# Side-chain requirements of a nanobody against the toxin RelE

The target was the addiction module toxin RelE from Acetobacteraceae.

Target sequence: MTDISGSSDDEQKVYKVEFDDEALEEWDALDGSIRKQFLKKLQKLKHNPYSPGNALTGGLAGYYKIKLRDVGYRLVYSIEEDRIVIFVLAVGRREDSEVYAEAMSRQK

Starting nanobody, numbered sequentially along its chain: QVQLQESGGGLVQPGGSLRLSCAASGTDLDDTPTGWYRQAPGKERELVASIRSGSSTKYAESVEGRFTISRDNVKNTLYLQMNSLKPEDTAMYYCRDRITDSWGQGTQVTVSS

Modelled complex:
Amino acid sequence: MTDISGSSDDEQKVYKVEFDDEALEEWDALDGSIRKQFLKKLQKLKHNPYSPGNALTGGLAGYYKIKLRDVGYRLVYSIEEDRIVIFVLAVGRREDSEVYAEAMSRQK
Amino acid sequence: QVQLQESGGGLVQPGGSLRLSCAASGTDLDDTPTGWYRQAPGKERELVASIRSGSSTKYAESVEGRFTISRDNVKNTLYLQMNSLKPEDTAMYYCRDRITDSWGQGTQVTVSS
Repeated sequence: MTDISGSSDDEQKVYKVEFDDEALEEWDALDGSIRKQFLKKLQKLKHNPYSPGNALTGGLAGYYKIKLRDVGYRLVYSIEEDRIVIFVLAVGRREDSEVYAEAMSRQK
Repeated sequence: QVQLQESGGGLVQPGGSLRLSCAASGTDLDDTPTGWYRQAPGKERELVASIRSGSSTKYAESVEGRFTISRDNVKNTLYLQMNSLKPEDTAMYYCRDRITDSWGQGTQVTVSS
């Protein structure tokens, strides 16, 4: 099948990243090395933010996470397809479970 | 890759006004939370004003009512209108892209007789 046209919309979409107000404050508070690691992952996600392995379940079903395994940090996001936006709900450490609790409280 | 260039600083009398500009390249200011920060000699750098992608603004208490942050998305330029200037506003002023932690080189504001 030589005519697999990847949808030009899929290949050409570049999602913008927006932050919840409180998530931006959490972002500002990150160490620079943590912020840079998240930035690398976000730049990659801007071309395809749908990642089944990072999908959340339960009370955050329909949301996704980025994890920085070596440092125990998480970023929770949703995809607003109508605006072609990755919306960051929360950023924080997994250990204190605050990141998922904060994401739950900020759901739209 | 983000480049930020401040301008518009100078010497002004108390009560005067200045408008600072920050020309940006490598980022789209419409999409990025940005802000103005200042550092007086011997002090830590502090947030003065910020603006988010949805045009929401925040101000330090010491400048609220006197300073106004805005942006021009066509020129990709961030502004700080500074009115009713006081000697304590004397500082180096910097613009910042809050997502990438990119900073300009700063522009000096001096409020003195």

All structures and binding effects described here came from computation rather than measurement.

## CDR3, CDR2 and the charged helical surface

With D101->T in CDR3, the nanobody was predicted to grip the target worse than the starting design, which served as the incumbent, the best design so far. The aspartate had rested against the target's helical residue R35 and formed a salt bridge with it. The threonine design could not be placed reliably on the target. Since threonine is neutral, loss of the charge pairing was a plausible cause, and D101 was retained.

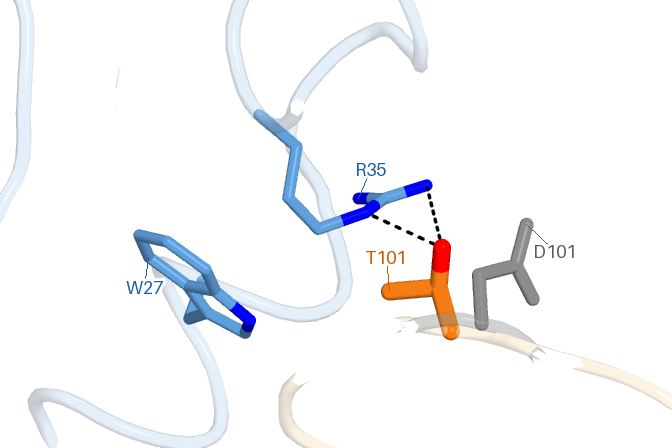
The D101->T substitution, with the old side chain in gray, the new one in orange, and target residues W27 and R35 in blue. Each close-up shows one of several predicted models, with close polar atoms joined by dashes; some don't hold up in repeat predictions, and the text doesn't count them.

The binder bearing R98->V, also in CDR3, was expected to engage the target less tightly than the incumbent. R98 had lain against target L24, formed salt bridges with E25 and D28, and made a backbone hydrogen bond to W27. No dependable pose emerged with valine, which has neither the reach nor the charge to serve that acidic patch. The substitution was discarded.

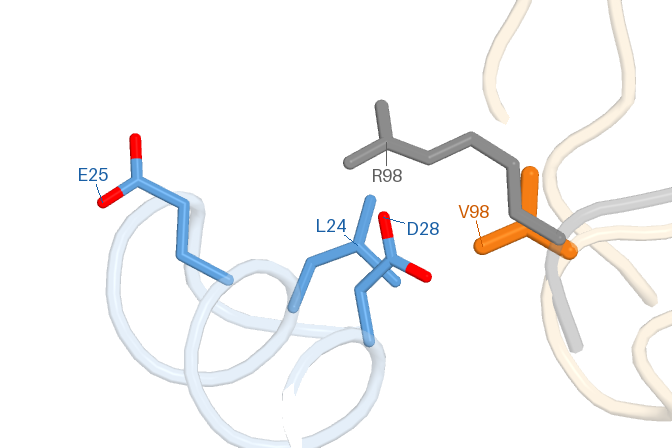
R98->V beside target residues L24, E25 and D28.

Predicted binding after R98->K was weaker. Lysine preserved the positive charge that had faced target E25 and D28, yet the design's position on the target was uncertain. Charge alone therefore seemed insufficient. Arginine's flat guanidinium group can donate hydrogen bonds in several directions, which may have suited the neighbouring carboxylates better than a terminal amine. R98 stayed.

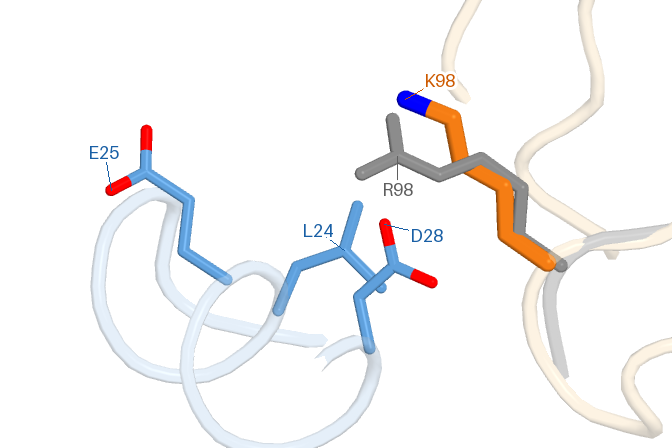
R98->K with target residues L24, E25 and D28.

For D101->E, computed binding went down. Glutamate could in principle have reproduced the aspartate's salt bridge with target R35, but the model gave no trustworthy arrangement in which to check this. One interpretation was that the extra methylene group misplaced the carboxylate, making length matter alongside charge. The incumbent was unchanged.

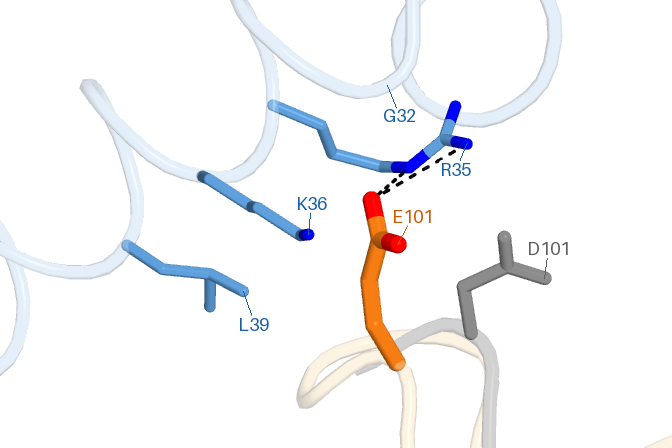
D101->E among target residues G32, R35, K36 and L39.

Relative to the incumbent, R52->Y in CDR2 made the predicted interaction neither appreciably stronger nor weaker. The arginine had formed a salt bridge with target D21, whereas the tyrosine leaned against D21 and L24. Elsewhere, binder D101 lost its close packing with target R35. The new ring contacts may have roughly offset these losses, but with no net advantage the substitution was not carried forward.

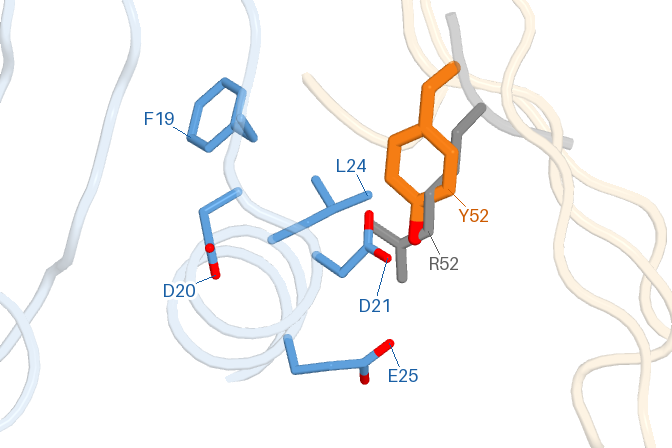
R52->Y near target residues F19, D20, D21, L24 and E25.

With D101->W, the binder was modelled as gripping the target worse. A large, neutral indole replaced the carboxylate that had paired with target R35, and no reliable complex was obtained. Aromatic rings can stack against arginine, but nothing here suggested such compensation. As with threonine and glutamate, the result pointed to a preference for a short acid, and aspartate was kept.

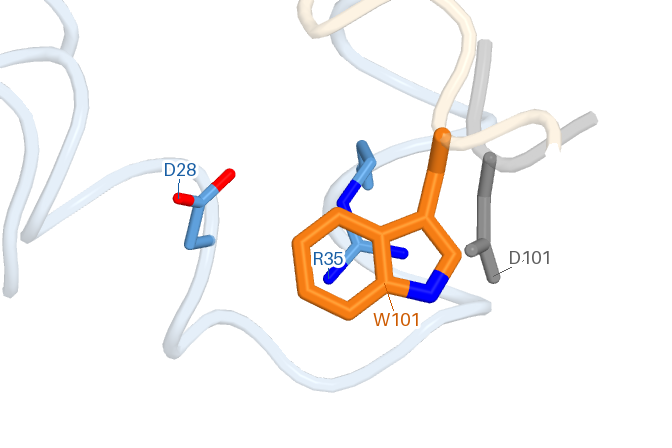
D101->W with target residues D28 and R35.

## CDR3 around target W27 and D28

The binder bearing I99->L in CDR3 was predicted to engage the target far more tightly than the incumbent. Isoleucine had nestled against target F19, on a strand, and W27, on a helix, with a backbone hydrogen bond to the latter. Leucine preserved these interactions and also reached target L39. In CDR1, binder D30 gained a salt bridge with target K16.

Leucine and isoleucine are isomers, so the difference lay in shape: leucine branches one carbon farther from the backbone. That geometry probably fitted the hydrophobic patch more completely, although the share owed to the accompanying CDR1 contact could not be separated. This design became the incumbent.

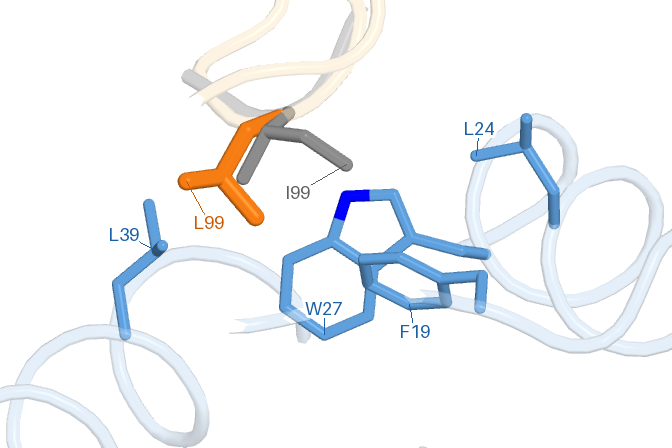
I99->L among target residues F19, L24, W27 and L39.

Computed binding after R96->K in CDR3 was weaker than that of the new incumbent. R96 had formed a salt bridge with target D28, despite lying near the similarly charged target R35. Lysine held no persistent contact with the target, and binder D31 also lost its salt bridge with target K16. As at position 98, the length and geometry of arginine appeared to matter beyond its charge, and it was retained.

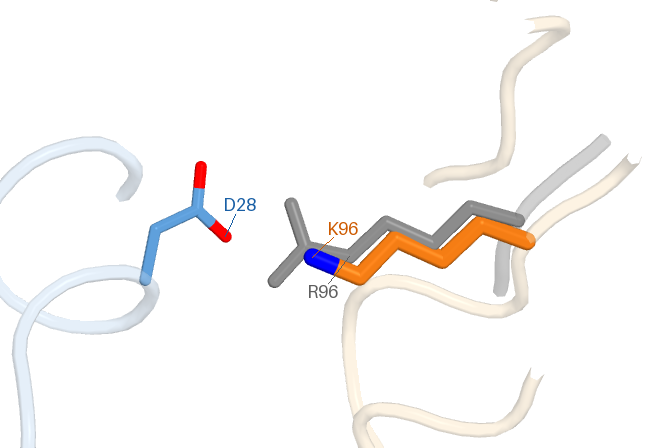
R96->K beside target residue D28.

For L99->R, predicted binding went down. Arginine kept the backbone hydrogen bond to target W27 and the contact with L39, but gave up leucine's packing against the rings of F19 and W27. It also brought a positive charge close to target K46. Poorer hydrophobic contact and electrostatic repulsion may both have contributed, and L99 remained.

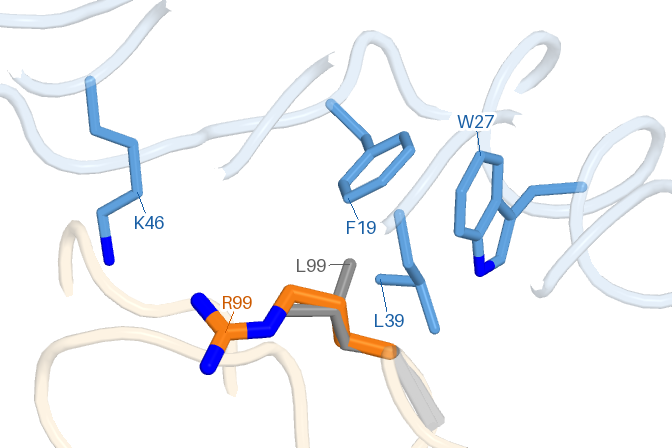
L99->R with target residues F19, W27, L39 and K46.

Relative to the incumbent, R98->D made the modelled interaction far weaker. The substitution put a negative charge where arginine had paired with target E25 and D28 and covered L24. The design had no credible pose of its own, so repulsion from these acids could only be inferred. Together with the valine and lysine designs, it indicated a need for both the charge and the shape of arginine, which was kept.

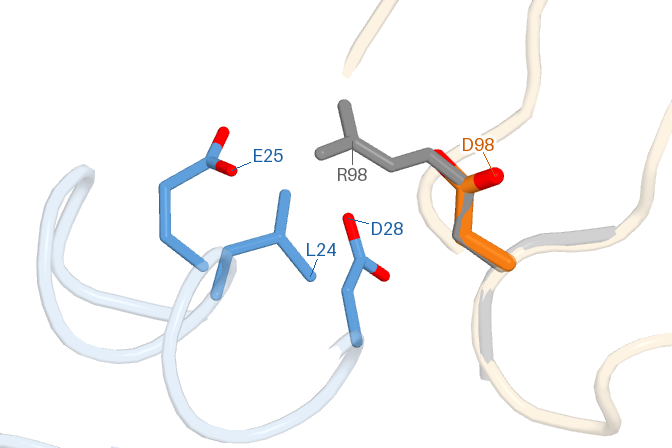
R98->D laid onto the earlier design's pose, with target residues L24, E25 and D28.

## CDR2 and the flanks of CDR3

With R52->F in CDR2, the binder was predicted to grip the target worse. In the incumbent, R52 made a salt bridge with target D21 and a hydrogen bond to the backbone of F19. Phenylalanine offered only a nonpolar contact with target L24, and the salt bridge between binder D31 and target K16 disappeared.

Tyrosine had fared about as well as arginine while still touching D21, so engagement of that residue may have been what mattered. The aromatic substitutions were made on different incumbents, however, and did not isolate the role of tyrosine's hydroxyl. R52 was retained.

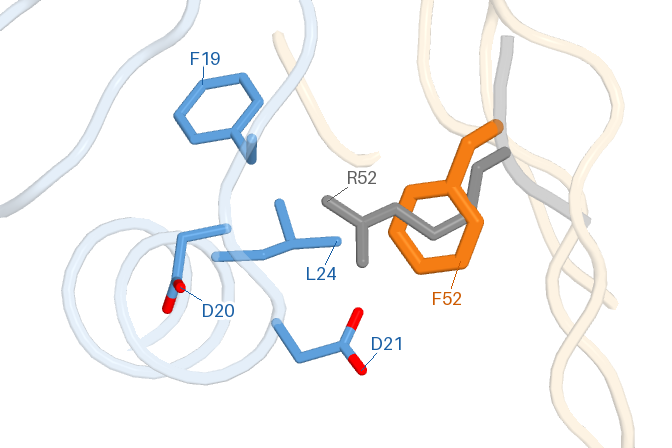
R52->F near target residues F19, D20, D21 and L24.

The binder bearing D101->F in CDR3 was expected to engage the target far less tightly than the incumbent. Phenylalanine could not reproduce the salt bridge with target R35, and the model did not settle on a convincing placement. With a small polar residue, a longer acid and both aromatics all faring worse, the simplest reading was that this site favored a carboxylate held close to the backbone. D101 stayed.

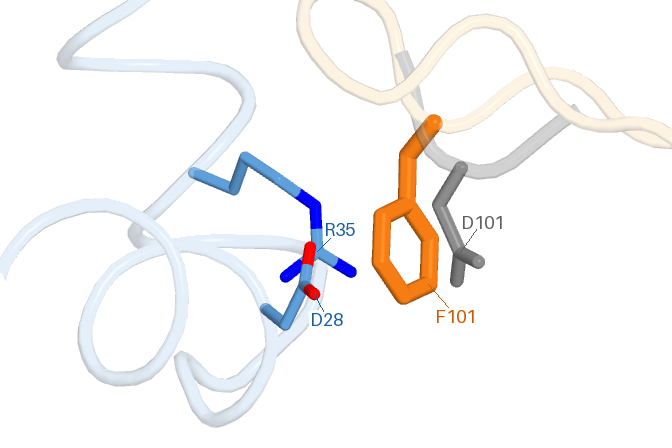
D101->F beside target residues D28 and R35.

Predicted binding after R96->V was far weaker. The short, nonpolar valine removed the charge that had paired with target D28, and its own contacts could not be established. Any relief from arginine's proximity to target R35 was apparently outweighed by the loss of that salt bridge. The design was set aside.

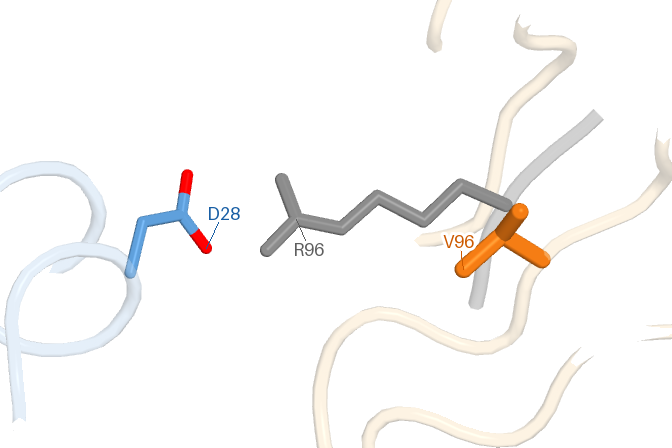
R96->V with target residue D28.

For T100->D in CDR3, computed binding went down. Threonine had only grazed target R35 and L39, and aspartate did the same, forming no salt bridge with the nearby arginine. The local contacts thus did not explain the result. Binder D31 did lose its salt bridge with target K16, which might have reflected a wider adjustment of the interface. T100 was kept.

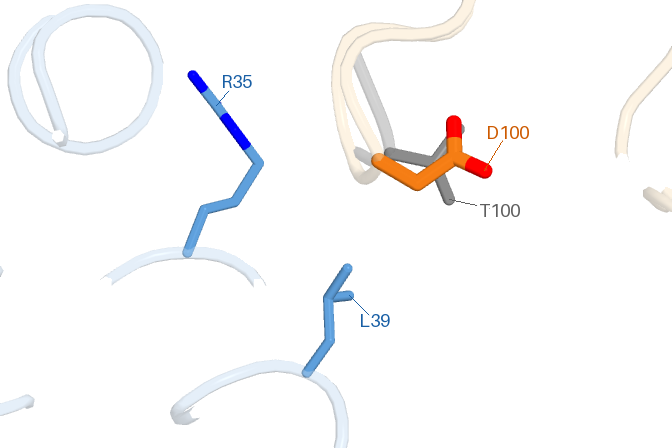
T100->D near target residues R35 and L39.

## CDR1 and CDR3 across the strand and helices

Relative to the incumbent, P33->L in CDR1 made the predicted interaction weaker. Proline had sat against the target's helical L24, whereas leucine touched F19 on the strand instead. The larger side chain therefore exchanged one hydrophobic partner for another. Proline's compact ring may have fitted L24 better or helped to hold CDR1 in shape, and it remained in the incumbent.

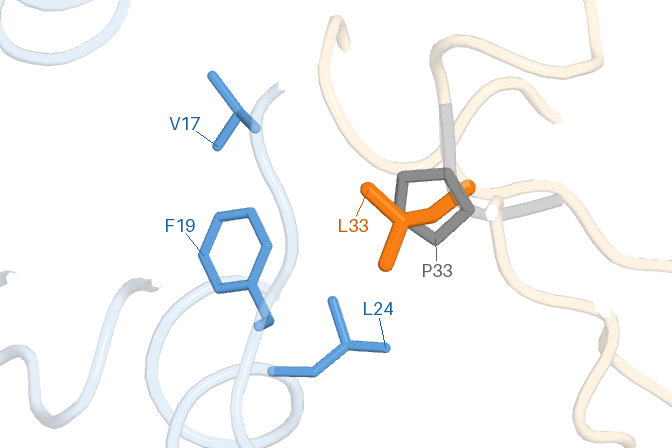
P33->L with target residues V17, F19 and L24.

With R96->Y in CDR3, the binder was modelled as gripping the target far worse. Tyrosine supplied bulk and a hydroxyl but could not replace the salt bridge with target D28, and the bound arrangement was left unresolved. Both neutral replacements had now carried a large penalty and lysine a smaller one, consistent with a need for positive charge that arginine delivered best. R96 was retained.

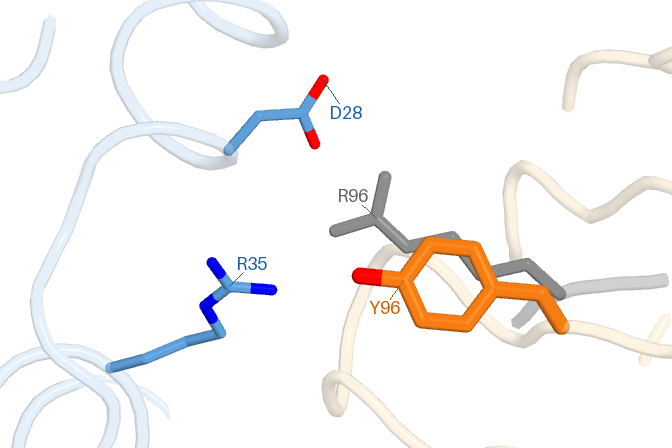
R96->Y beside target residues D28 and R35.

The binder bearing L99->P was predicted to engage the target far less tightly than the incumbent. Leucine had contacted target F19, W27 and L39 and made a backbone hydrogen bond to W27, while the proline design could not be positioned with confidence. Proline lacks both leucine's reach and a backbone amide hydrogen, and it restricts loop geometry. It may therefore have disturbed packing and hydrogen bonding together. The substitution was dropped.

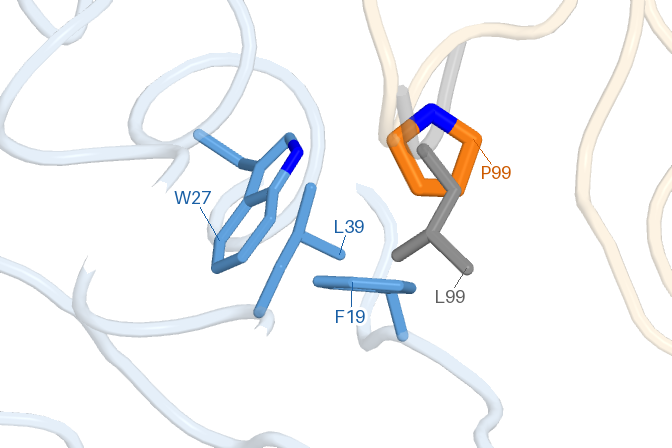
L99->P among target residues F19, W27 and L39.

Computed binding after D30->S in CDR1 was stronger. The aspartate had formed a salt bridge with K16 on the target's strand, whereas serine merely brushed that residue, so the contacts did not account for the gain. Because binder D31 also paired with K16, the acid at position 30 may have been redundant, and a small neutral residue could have eased charge crowding in this acidic loop. The design became the incumbent, carrying S30 alongside L99.

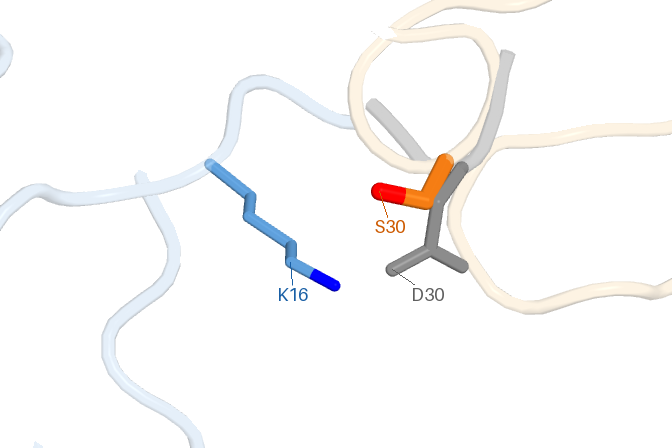
D30->S beside target residue K16.

For P33->S, predicted binding went down. In this incumbent, proline lay against both F19 and L24 of the target, while serine made only glancing contact with L24. Other CDR1 contacts shifted: the binder's own D28 gained a salt bridge with target K16, binder S30 gained a hydrogen bond to the same lysine, and binder D31 bonded to the backbone of target V17 while losing its packing against K16. Binder R96 also ceased to lie close to target R35.

The added polar contacts apparently did not make up for the lost hydrophobic fit. As with leucine, the result suggested that proline's particular shape or rigidity mattered, and the incumbent stood.

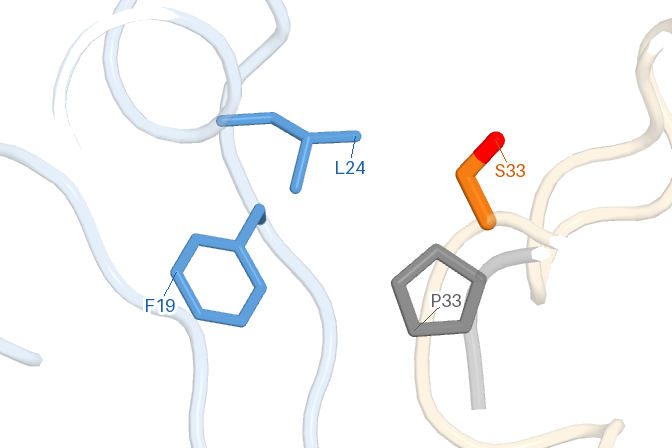
P33->S with target residues F19 and L24.

## The interface as a whole

The best design overall was D30->S/I99->L. It was predicted to bind far more strongly than the starting nanobody, and its interface was modelled with moderate confidence.

Final sequence: QVQLQESGGGLVQPGGSLRLSCAASGTDLSDTPTGWYRQAPGKERELVASIRSGSSTKYAESVEGRFTISRDNVKNTLYLQMNSLKPEDTAMYYCRDRLTDSWGQGTQVTVSS

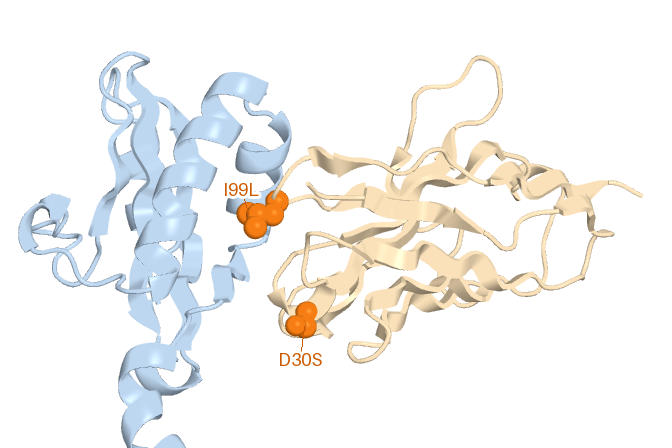
The whole final complex, with the target in pale blue, the binder in pale orange, and the side chains changed by D30->S/I99->L as orange spheres.

The predictions favored a CDR3 that combined a closely fitted hydrophobic residue with precisely placed charges. Leucine was preferred at binder position 99, where it met target F19, W27 and L39, and the adjacent T100 also rested against L39 in the final model. Arginine was preferred at position 96, facing target D28, and at position 98, facing target L24, E25 and D28. Position 101 favored aspartate opposite target R35.

In the other loops, the predictions favored proline at position 33 against target F19 and L24, and serine over aspartate at position 30. Position 52 appeared to need a side chain that engaged target D21, as arginine did and tyrosine did in the starting background. Binder D31 paired with target K16, a salt bridge lost in several designs with weaker predicted binding. Binder S53 bonded to the backbone of target V17, and binder K58 paired with target D21. D31, S53 and K58 were never substituted, so their importance remained untested.

The predictions argued most strongly against reversing the charge at position 98, removing it at 96, or introducing proline at 99 or phenylalanine at 101. They also disfavored arginine at 99, aspartate at 100, phenylalanine at 52, and leucine or serine at 33. Even the conservative choices of lysine at 96 or 98 and glutamate at 101 lowered predicted binding. The favored binder thus kept the charged side chains of CDR3 exactly as they were and improved the shape of the hydrophobic residue between them.